User: The target is the terminase small subunit: MNQQTNRQDALNVLPGDMKLAAQLLDCCDYATFRARAAMYSNDLAEAERWVNEFLRCKRDLDKLIERKQEHDKLVRLIEEMQRNGIDVSIVARSMG

The starting design is this nanobody: QVQLQESGGGLVQPGGSLRLSCAASGFTISDYLMSWVRQAPGEGREWVSDIFTLLNRKFYADSVKGRFTIARDNVKNTLYLLMDSLKSDDTAVYYCARRSSSRGGYSGPYDHWGQGTQVTVSS

Modelled complex:
């Protein structure tokens, strides 16, 4: 089995996205740290900018998770078609 | 044996420019969050700039925005801080730092620091 476990608590991304996903998760974590530091200085505008950056990084990470989910759905569909005797060679070639 | 070595500091007049360098060894900077942090005499450390290396996302403290530029050179494995329009308030020791790869188990968000390079802006 070549499944890679994402060290950030089982982030569910494609293996080729693992490095990027890890950095996006680090971005999320760092943004919360910076937002808290801004609050320590009573700088609400700076805190808000870092909250927005957290959301941006989180949305990008969600896209990677969604890519994995869509890939897995397609794999399951192909396996179902094969069990039913349907020729999936064209679809399998497009999955790259 | 992760190491960070800053250079390029010096004495400069207000309005002048400097380029700081941070040579990294023992790791590839493009795989990490890298930062510049400065410390003025008698003060705590002040965050200056970040680069999220794979994302190529750059952030700056308001005090330096528009005047400083963070950059990297993958061939030389080196982080830069290009400083323009320098002011006396920019006088500090400048450190580069690498983001910790572990959560909660290390002090602060950075696991490695350089020794610093002095920047002095005087009229």
């Amino acid at each position: 089995m070549n499944q890679q476990t994402n060290r950030q608590d089982a982030l569910n991304v494609l293996p080729g996205d693992m490095k990027l996903a890890a950095q996006l998760l680090d971005c999320c974590d760092y943004a919360t740290f910076r937002a808290r530091a801004a609050m320590y200085s009573n700088d609400l505008a700076e805190a808000e900018r870092w909250v927005n950056e957290f959301l941006r990084c989180k949305r990008d990470l969600d896209k990677l998770i969604e890519r994995k989910q869509e890939h897995d759905k397609l794999v399951r569909l192909i396996e179902e078609m094969q069990r039913n005797g349907i020729d999936v060679s064209i679809v399998a070639r497009s999955m790259g | 044996q992760v190491q960070l070595q800053e250079s390029g500091g010096g004495l400069v007049q207000p309005g002048g420019s400097l380029r700081l360098s941070c040579a990294a060894s023992g790791f590839t900077i493009s795989d990490y969050l890298m930062s510049w942090v400065r410390q003025a005499p008698g003060e705590g450390r002040e965050w200056v700039s970040d680069i999220f290396t794979l994302l190529n996302r750059k952030f700056y403290a308001d005090s330096v925005k528009g005047r400083f530029t963070i950059a990297r050179d993958n061939v030389k494995n080196t982080l830069y801080l290009l400083m323009d329009s320098l002011k006396s308030d920019d006088t500090a020791v400048y450190y580069c730092a690498r983001r910790s790869s572990s959560r909660g188990g290390y002090s602060g968000p950075y696991d490695h620091w350089g020794q610093g390079t002095q920047v002095t802006v005087s009229s």

How does it sit on the target?

Reply: It lies against a helical surface. Numbering sequentially along each chain, its CDR2 residues Phe52, Leu54, Leu55 and Phe59 cover a patch that includes the target's Leu20, Leu24, Cys27, Tyr30 and Trp50. The binder's Asp31 and Arg57 form salt bridges to target Lys19 and Glu53, while Arg103 in CDR3 rests against target Leu25 and Asp29. All structures and binding effects here are computed predictions, not experimental measurements.

User: With that as the template, what do Thr53→Asn, Leu54→Arg and Phe59→Asn do?

Reply: This mutant is predicted to bind worse. In the template, Thr53 and Leu54 make backbone hydrogen bonds to target Gln23, Leu54 lies against target Lys19 and Leu20, and Phe59 meets target Trp50 and Glu53. The mutant cannot be placed reliably, so lost hydrophobic packing is only a plausible cause.

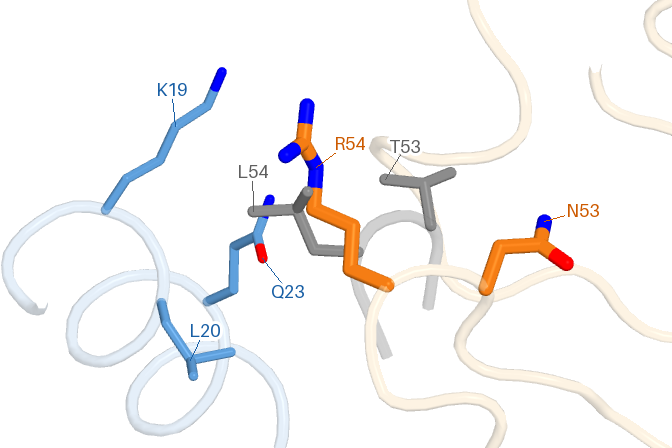
Leu54→Arg and Thr53→Asn beside target Lys19, Leu20 and Gln23, with old side chains gray, new ones orange and target residues blue. Throughout, dashed lines are the polar contacts of just the one model drawn; the discussion ignores those that don't recur across predictions.

User: What about Asp31→Tyr, in CDR1?

Reply: It comes out about level in the prediction, so the template stays. The salt bridge to target Lys19 gives way to a hydrogen bond, and packing against that lysine persists. A negative charge seems optional here.

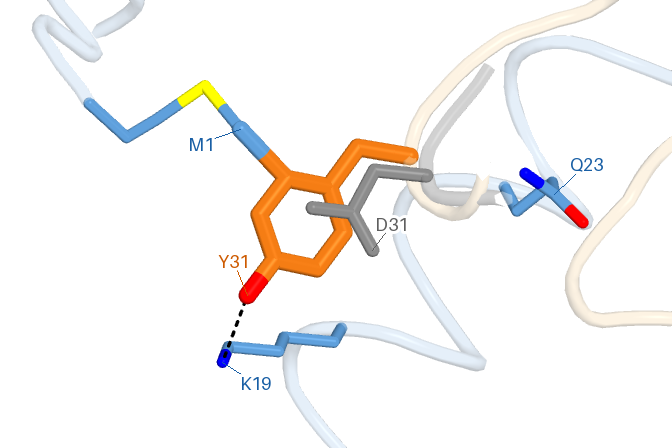
Asp31→Tyr with target Met1, Lys19 and Gln23.

User: And Leu55→Ile, in CDR2?

Reply: The mutant is predicted to bind better and becomes the template. Isoleucine keeps leucine's backbone hydrogen bond to target Gln23 and its contact with Leu24, and adds packing against Gln23 and Cys27. Binder Phe59 now reaches Cys27 too. Branching closer to the backbone probably fits this helix face more snugly.

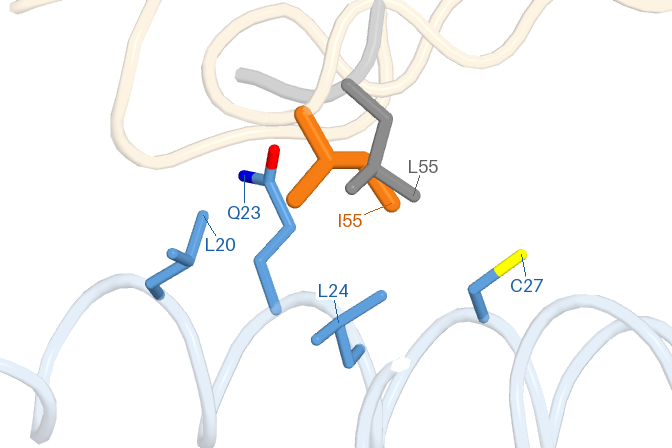
Leu55→Ile with target Leu20, Gln23, Leu24 and Cys27.

User: How does Ile55→Pro fare?

Reply: It falls far behind in the prediction, with no dependable placement on the target. Proline restricts the backbone and lacks an amide hydrogen, which could disrupt both the backbone bond to target Gln23 and isoleucine's fit against Leu24 and Cys27.

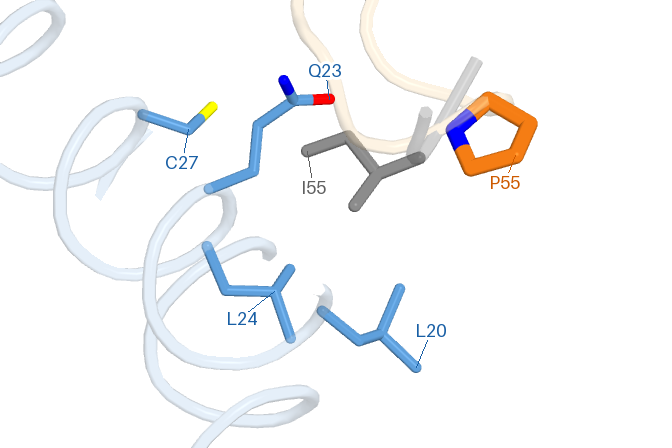
Ile55→Pro laid onto the template's pose, near target Gln23, Leu24 and Cys27.

User: What happens with Leu54→Glu, Phe59→Met and Gly104→Asn?

Reply: Predicted binding is far worse, and the new contacts are uncertain. Leu54 covered target Lys19 and Leu20, Phe59 sat among target Cys27, Tyr30, Trp50 and Glu53, and Gly104 only grazed target Arg7. Adding a charge and removing a ring may spoil the CDR2 packing, though no single swap can be blamed.

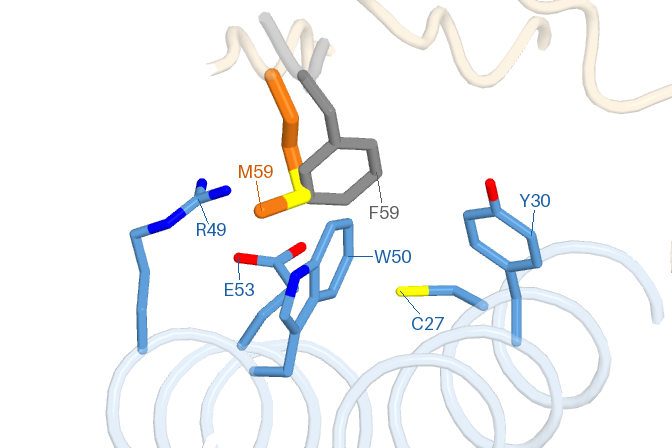
Phe59→Met with target Cys27, Tyr30, Trp50 and Glu53.

User: And Asp31→Glu, Phe52→Trp and Arg103→Ile?

Reply: This combination comes out behind in the prediction. Glu31 preserves the salt bridge to target Lys19. Trp52 still covers target Asp26, Cys27 and Tyr30 but loses Gln23, and Ile103 touches target Thr5 where arginine met Arg7 and Gln8. Binder Leu33 also leaves target Tyr30, and binder Asp62 loses a salt bridge to target Arg49, suggesting a wider shift in fit.

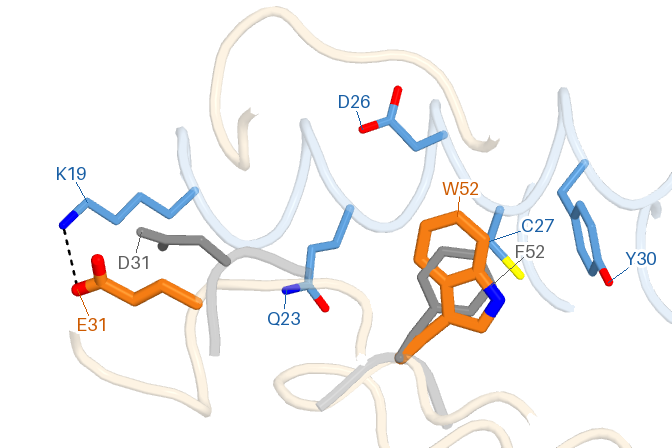
Phe52→Trp and Asp31→Glu with target Lys19, Gln23, Asp26, Cys27 and Tyr30.

User: What do Gly104→Lys and Tyr106→Pro do in CDR3?

Reply: Together they come out ahead in the prediction, and both enter the template. The contacts don't explain why. Gly104 brushed target Arg7, Lys104 has no stable partner, and Pro106 meets target Phe33 as tyrosine did. The bridge from binder Asp62 to target Arg49 is lost.

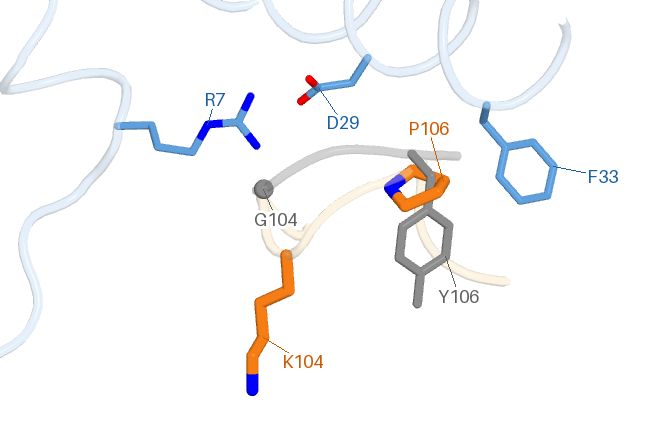
Tyr106→Pro and Gly104→Lys with target Arg7, Asp29 and Phe33.

User: How about Arg57→Gln, in CDR2?

Reply: It is predicted to bind worse. Arginine formed salt bridges to target Glu53 and Asp60, despite the positive charge of target Arg56 nearby. Glutamine keeps the contact with target Cys27 and hydrogen-bonds to Arg56, but loses the bridges. Pairing with the acids apparently outweighs the repulsion.

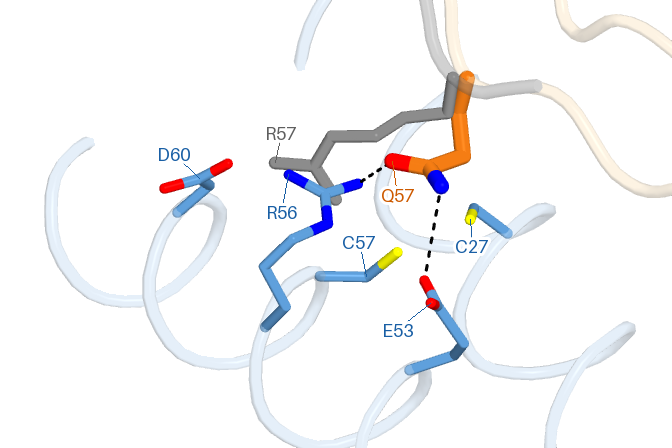
Arg57→Gln with target Cys27, Glu53, Arg56 and Asp60.

User: What comes of Tyr32→Leu, Asp50→Glu and Phe59→Asp?

Reply: The prediction puts this mutant far behind and settles on no trustworthy pose. Tyr32 hardly reached target Gln23, but Asp50 hydrogen-bonded to target Tyr30 and paired with Arg34. Lengthening that acid may upset its geometry, while Asp59 would put a charge where a ring met target Tyr30 and Trp50.

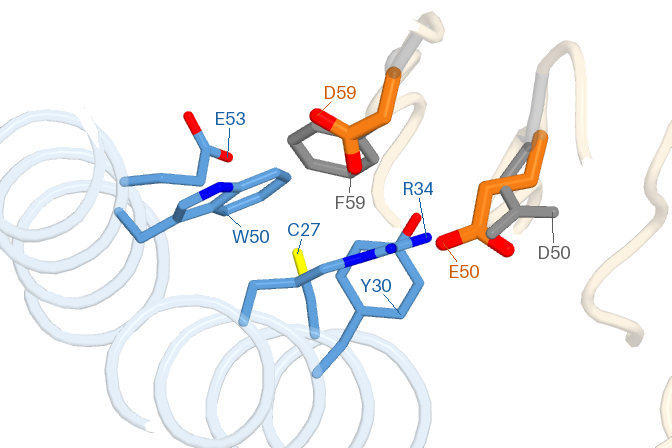
Phe59→Asp and Asp50→Glu laid onto the template's pose, near target Tyr30, Arg34, Trp50 and Glu53.

User: And Ser30→Glu, Arg99→Pro and Pro109→Asn?

Reply: This mutant is predicted to bind better, and all three swaps carry forward. In CDR1, Glu30 keeps serine's backbone hydrogen bond to target Gln23, while positions 99 and 109 make no lasting target contact before or after. Elsewhere, binder Arg103 gains packing against target Asp29, Lys104 takes over from Pro106 on target Phe33, and binder Asp50 loses its bridge to target Arg34. The benefit may be indirect, through a reshaped CDR3.

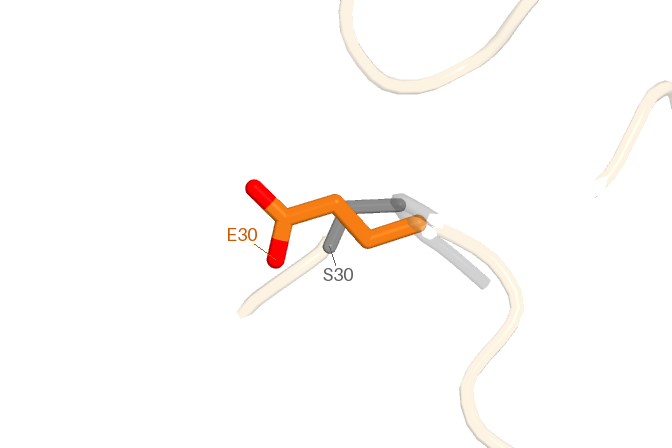
Ser30→Glu, with no target residue close enough to be drawn.

User: What about Leu54→Val with Arg103→Asp?

Reply: The pair is predicted to bind far worse. Valine retains leucine's contacts and adds packing against target Gln23. Arg103, however, hydrogen-bonded to target Gln3 and the backbone of Tyr30, lay along Arg7 and Asp26, and formed a salt bridge with Asp29. Asp103 holds none of these, perhaps because the target's acids repel it, although valine may share the blame.

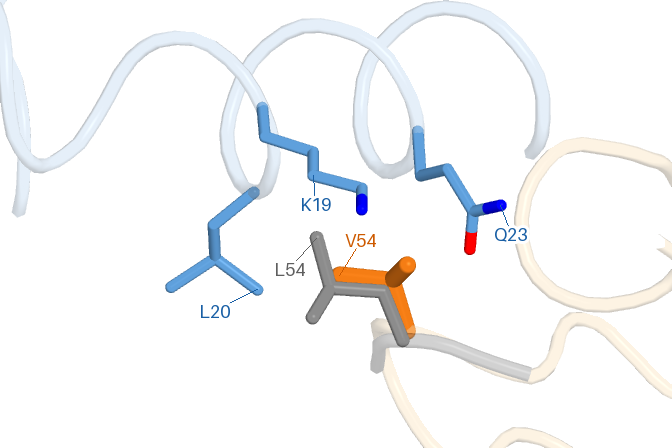
Leu54→Val with target Lys19, Leu20 and Gln23.

User: How do Arg57→Lys and Arg103→Asn compare?

Reply: They come out behind the template in the prediction. Lys57 keeps the bridge to target Glu53 but not Asp60, and touches target Cys57 instead of Cys27 and Arg56. Asn103 loses arginine's whole network. Arginine's reach and broad charged tip may matter at both sites.

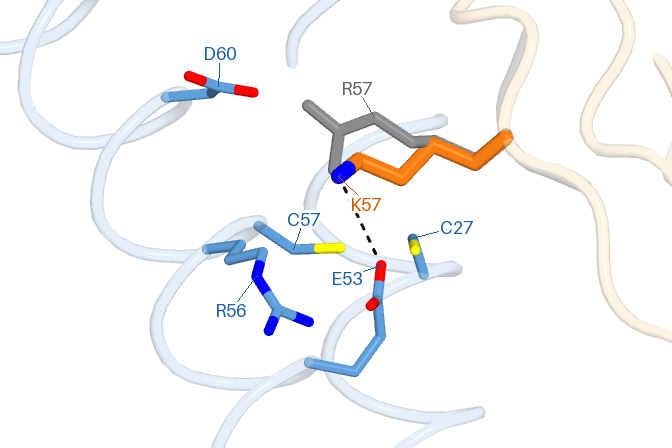
Arg57→Lys with target Cys27, Glu53, Arg56, Cys57 and Asp60.

User: And Phe52→Tyr, Arg103→Leu and Gly105→Asn?

Reply: Binding is predicted to be far worse. Tyr52 keeps the ring's packing and adds hydrogen bonds to target Asp26, but Leu103 retains only packing against target Asp29, and position 105 remains marginal. Binder Arg57 also loses its bridge to target Glu53. The new hydrogen bonds do not appear to offset the lost charge pairs.

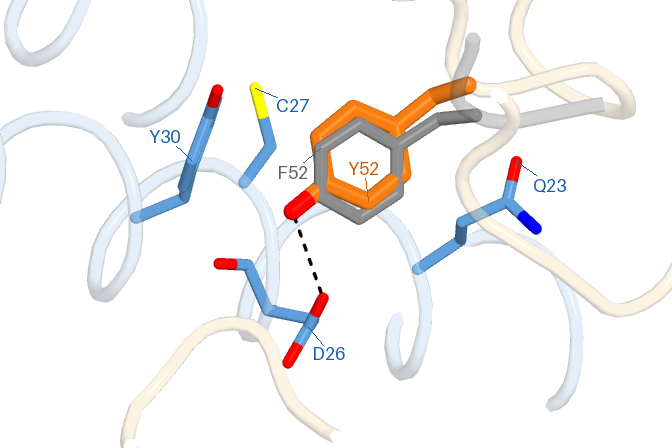
Phe52→Tyr with target Gln23, Asp26, Cys27 and Tyr30.

User: What does Phe52→Trp do alone?

Reply: It lands far behind in the prediction. Both rings touch target Gln23, Asp26, Cys27 and Tyr30, but other binder residues suffer: Asp50 loses packing with target Tyr30, Ser102 its hydrogen bond to target Asp26, and Arg103 its packing with target Arg7. The larger ring probably nudges them out of place.

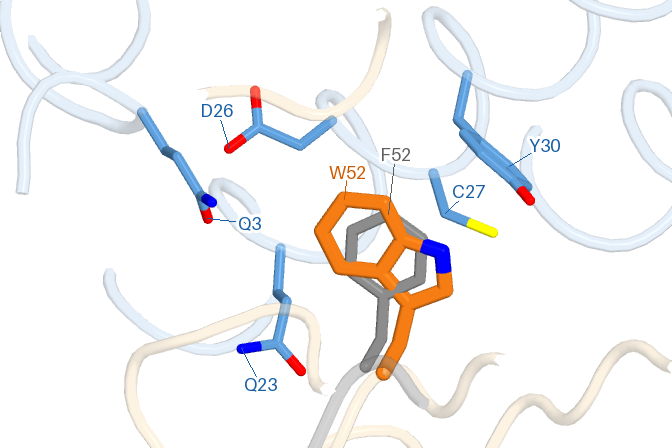
Phe52→Trp with target Gln3, Gln23, Asp26, Cys27 and Tyr30.

User: What about Phe52→Asp with Leu54→Thr?

Reply: This mutant is predicted to bind far worse, and its position is unresolved. Asp52 would replace the ring lying on target Cys27 and Tyr30 with a negative charge beside target Asp26. Threonine would offer less hydrophobic surface than leucine to target Lys19 and Leu20. Either could contribute.

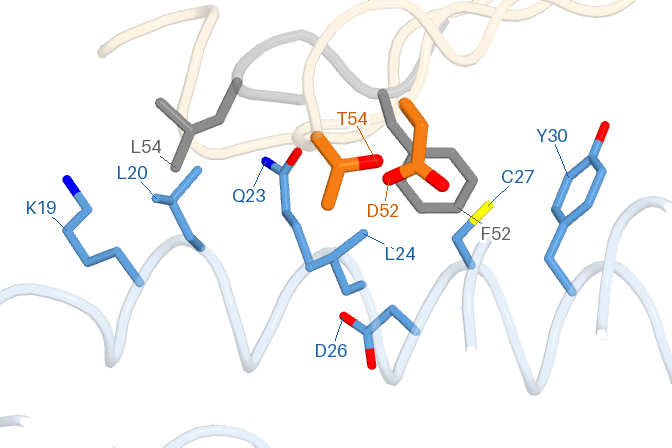
Phe52→Asp and Leu54→Thr laid onto the template's pose, near target Lys19, Leu20, Asp26 and Tyr30.

User: And Leu54→Trp, Ser102→Gly and Gly105→Val?

Reply: They finish far behind in the prediction, without a reliable pose. Tryptophan may crowd leucine's site at target Lys19 and Leu20, and glycine removes the serine side chain that met target Asp26. Valine adds bulk where Gly105 skimmed target Tyr30, Phe33 and Arg34. These effects cannot be separated.

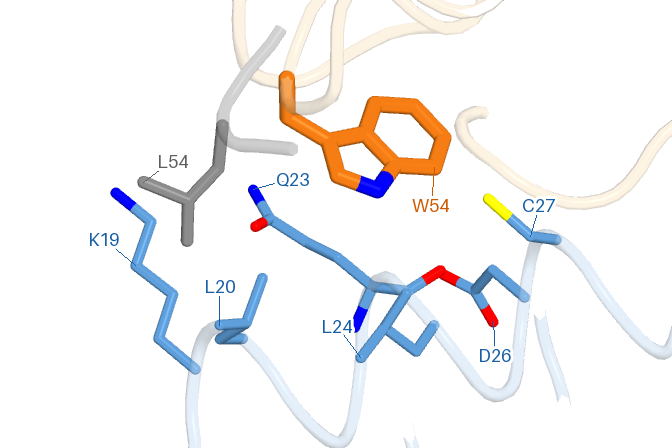
Leu54→Trp with target Lys19, Leu20, Gln23 and Leu24.

User: What happens with Ser101→Lys, Ser102→Lys and Lys104→Gly?

Reply: Predicted binding is about the same, so the template is kept. Position 101 has no steady partner either way. Lys102 trades serine's hydrogen bond with target Asp26 for a salt bridge, and Gly104 gives up target Phe33. Binder Arg103 picks up that contact while leaving target Arg7. Gains and losses may cancel.

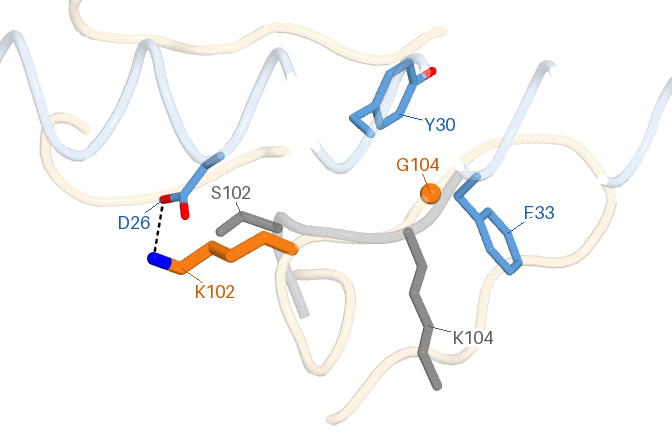
Ser102→Lys and Lys104→Gly with target Asp26, Tyr30 and Phe33.

User: How do Asp50→Ile, Phe52→Asn and Ser102→Thr fare?

Reply: This mutant comes out far behind in the prediction, and how it sits is unclear. Isoleucine's side chain cannot make Asp50's hydrogen bond to target Tyr30, and asparagine lacks the ring that lies across target Gln23, Asp26, Cys27 and Tyr30. Threonine, like serine, offers a hydroxyl to target Asp26. Weakened contact around target Tyr30 is a plausible cause, though none of these swaps is tested alone.

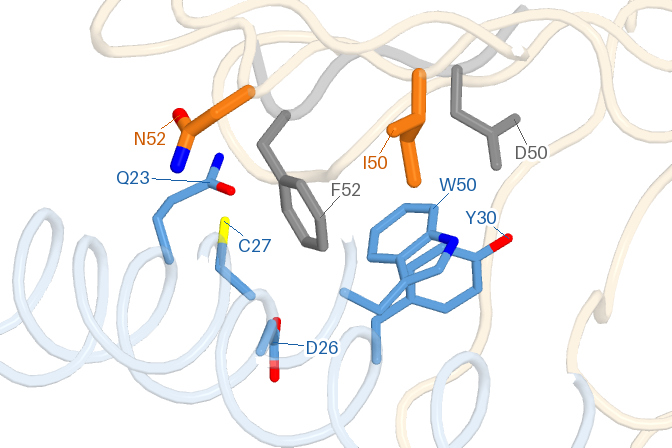
Phe52→Asn and Asp50→Ile with target Gln23, Asp26, Cys27, Tyr30 and Trp50.

User: Which design is best overall?

Reply: The template carrying Ser30→Glu, Leu55→Ile, Arg99→Pro, Gly104→Lys, Tyr106→Pro and Pro109→Asn. It is predicted to bind far better than the start, with a confidently modelled interface.

Its sequence is: QVQLQESGGGLVQPGGSLRLSCAASGFTIEDYLMSWVRQAPGEGREWVSDIFTLINRKFYADSVKGRFTIARDNVKNTLYLLMDSLKSDDTAVYYCARPSSSRKGPSGNYDHWGQGTQVTVSS

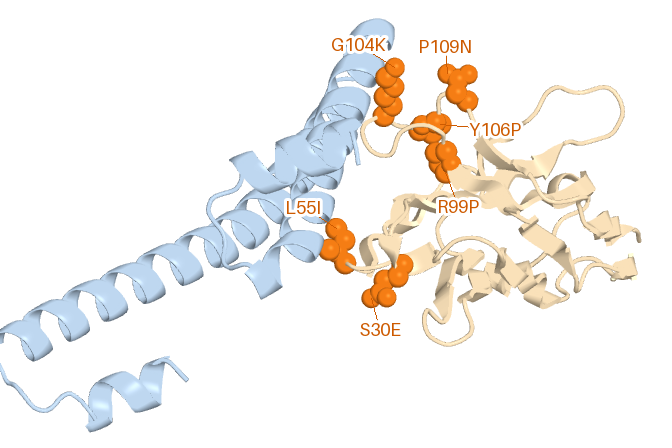
The final complex, with the target pale blue, the binder pale orange and side chains that differ from the start as orange spheres.

User: So what does this target want from a binder?

Reply: The predictions favor a closely fitted hydrophobic CDR2: Phe52 against target Cys27 and Tyr30, Leu54 against Lys19 and Leu20, Ile55 against Leu24 and Cys27, and Phe59 against Trp50, with backbone hydrogen bonds to target Gln23. Shape seems crucial, since isoleucine outranks leucine at 55 and phenylalanine outranks tryptophan at 52.

Around that core, they favor binder Arg57 facing target Glu53 and Asp60, Arg103 facing target Asp29, and Asp50 hydrogen-bonding to target Tyr30. The case for binder positions 50, 54, 59 and 103 is less direct, because they change only alongside other swaps. Positions 31, 101, 102 and 104 allow some variety.

They disfavor proline at 55, a bulkier ring at 52, polar or charged replacements in the hydrophobic core, and swaps that take either arginine away from its acidic partners.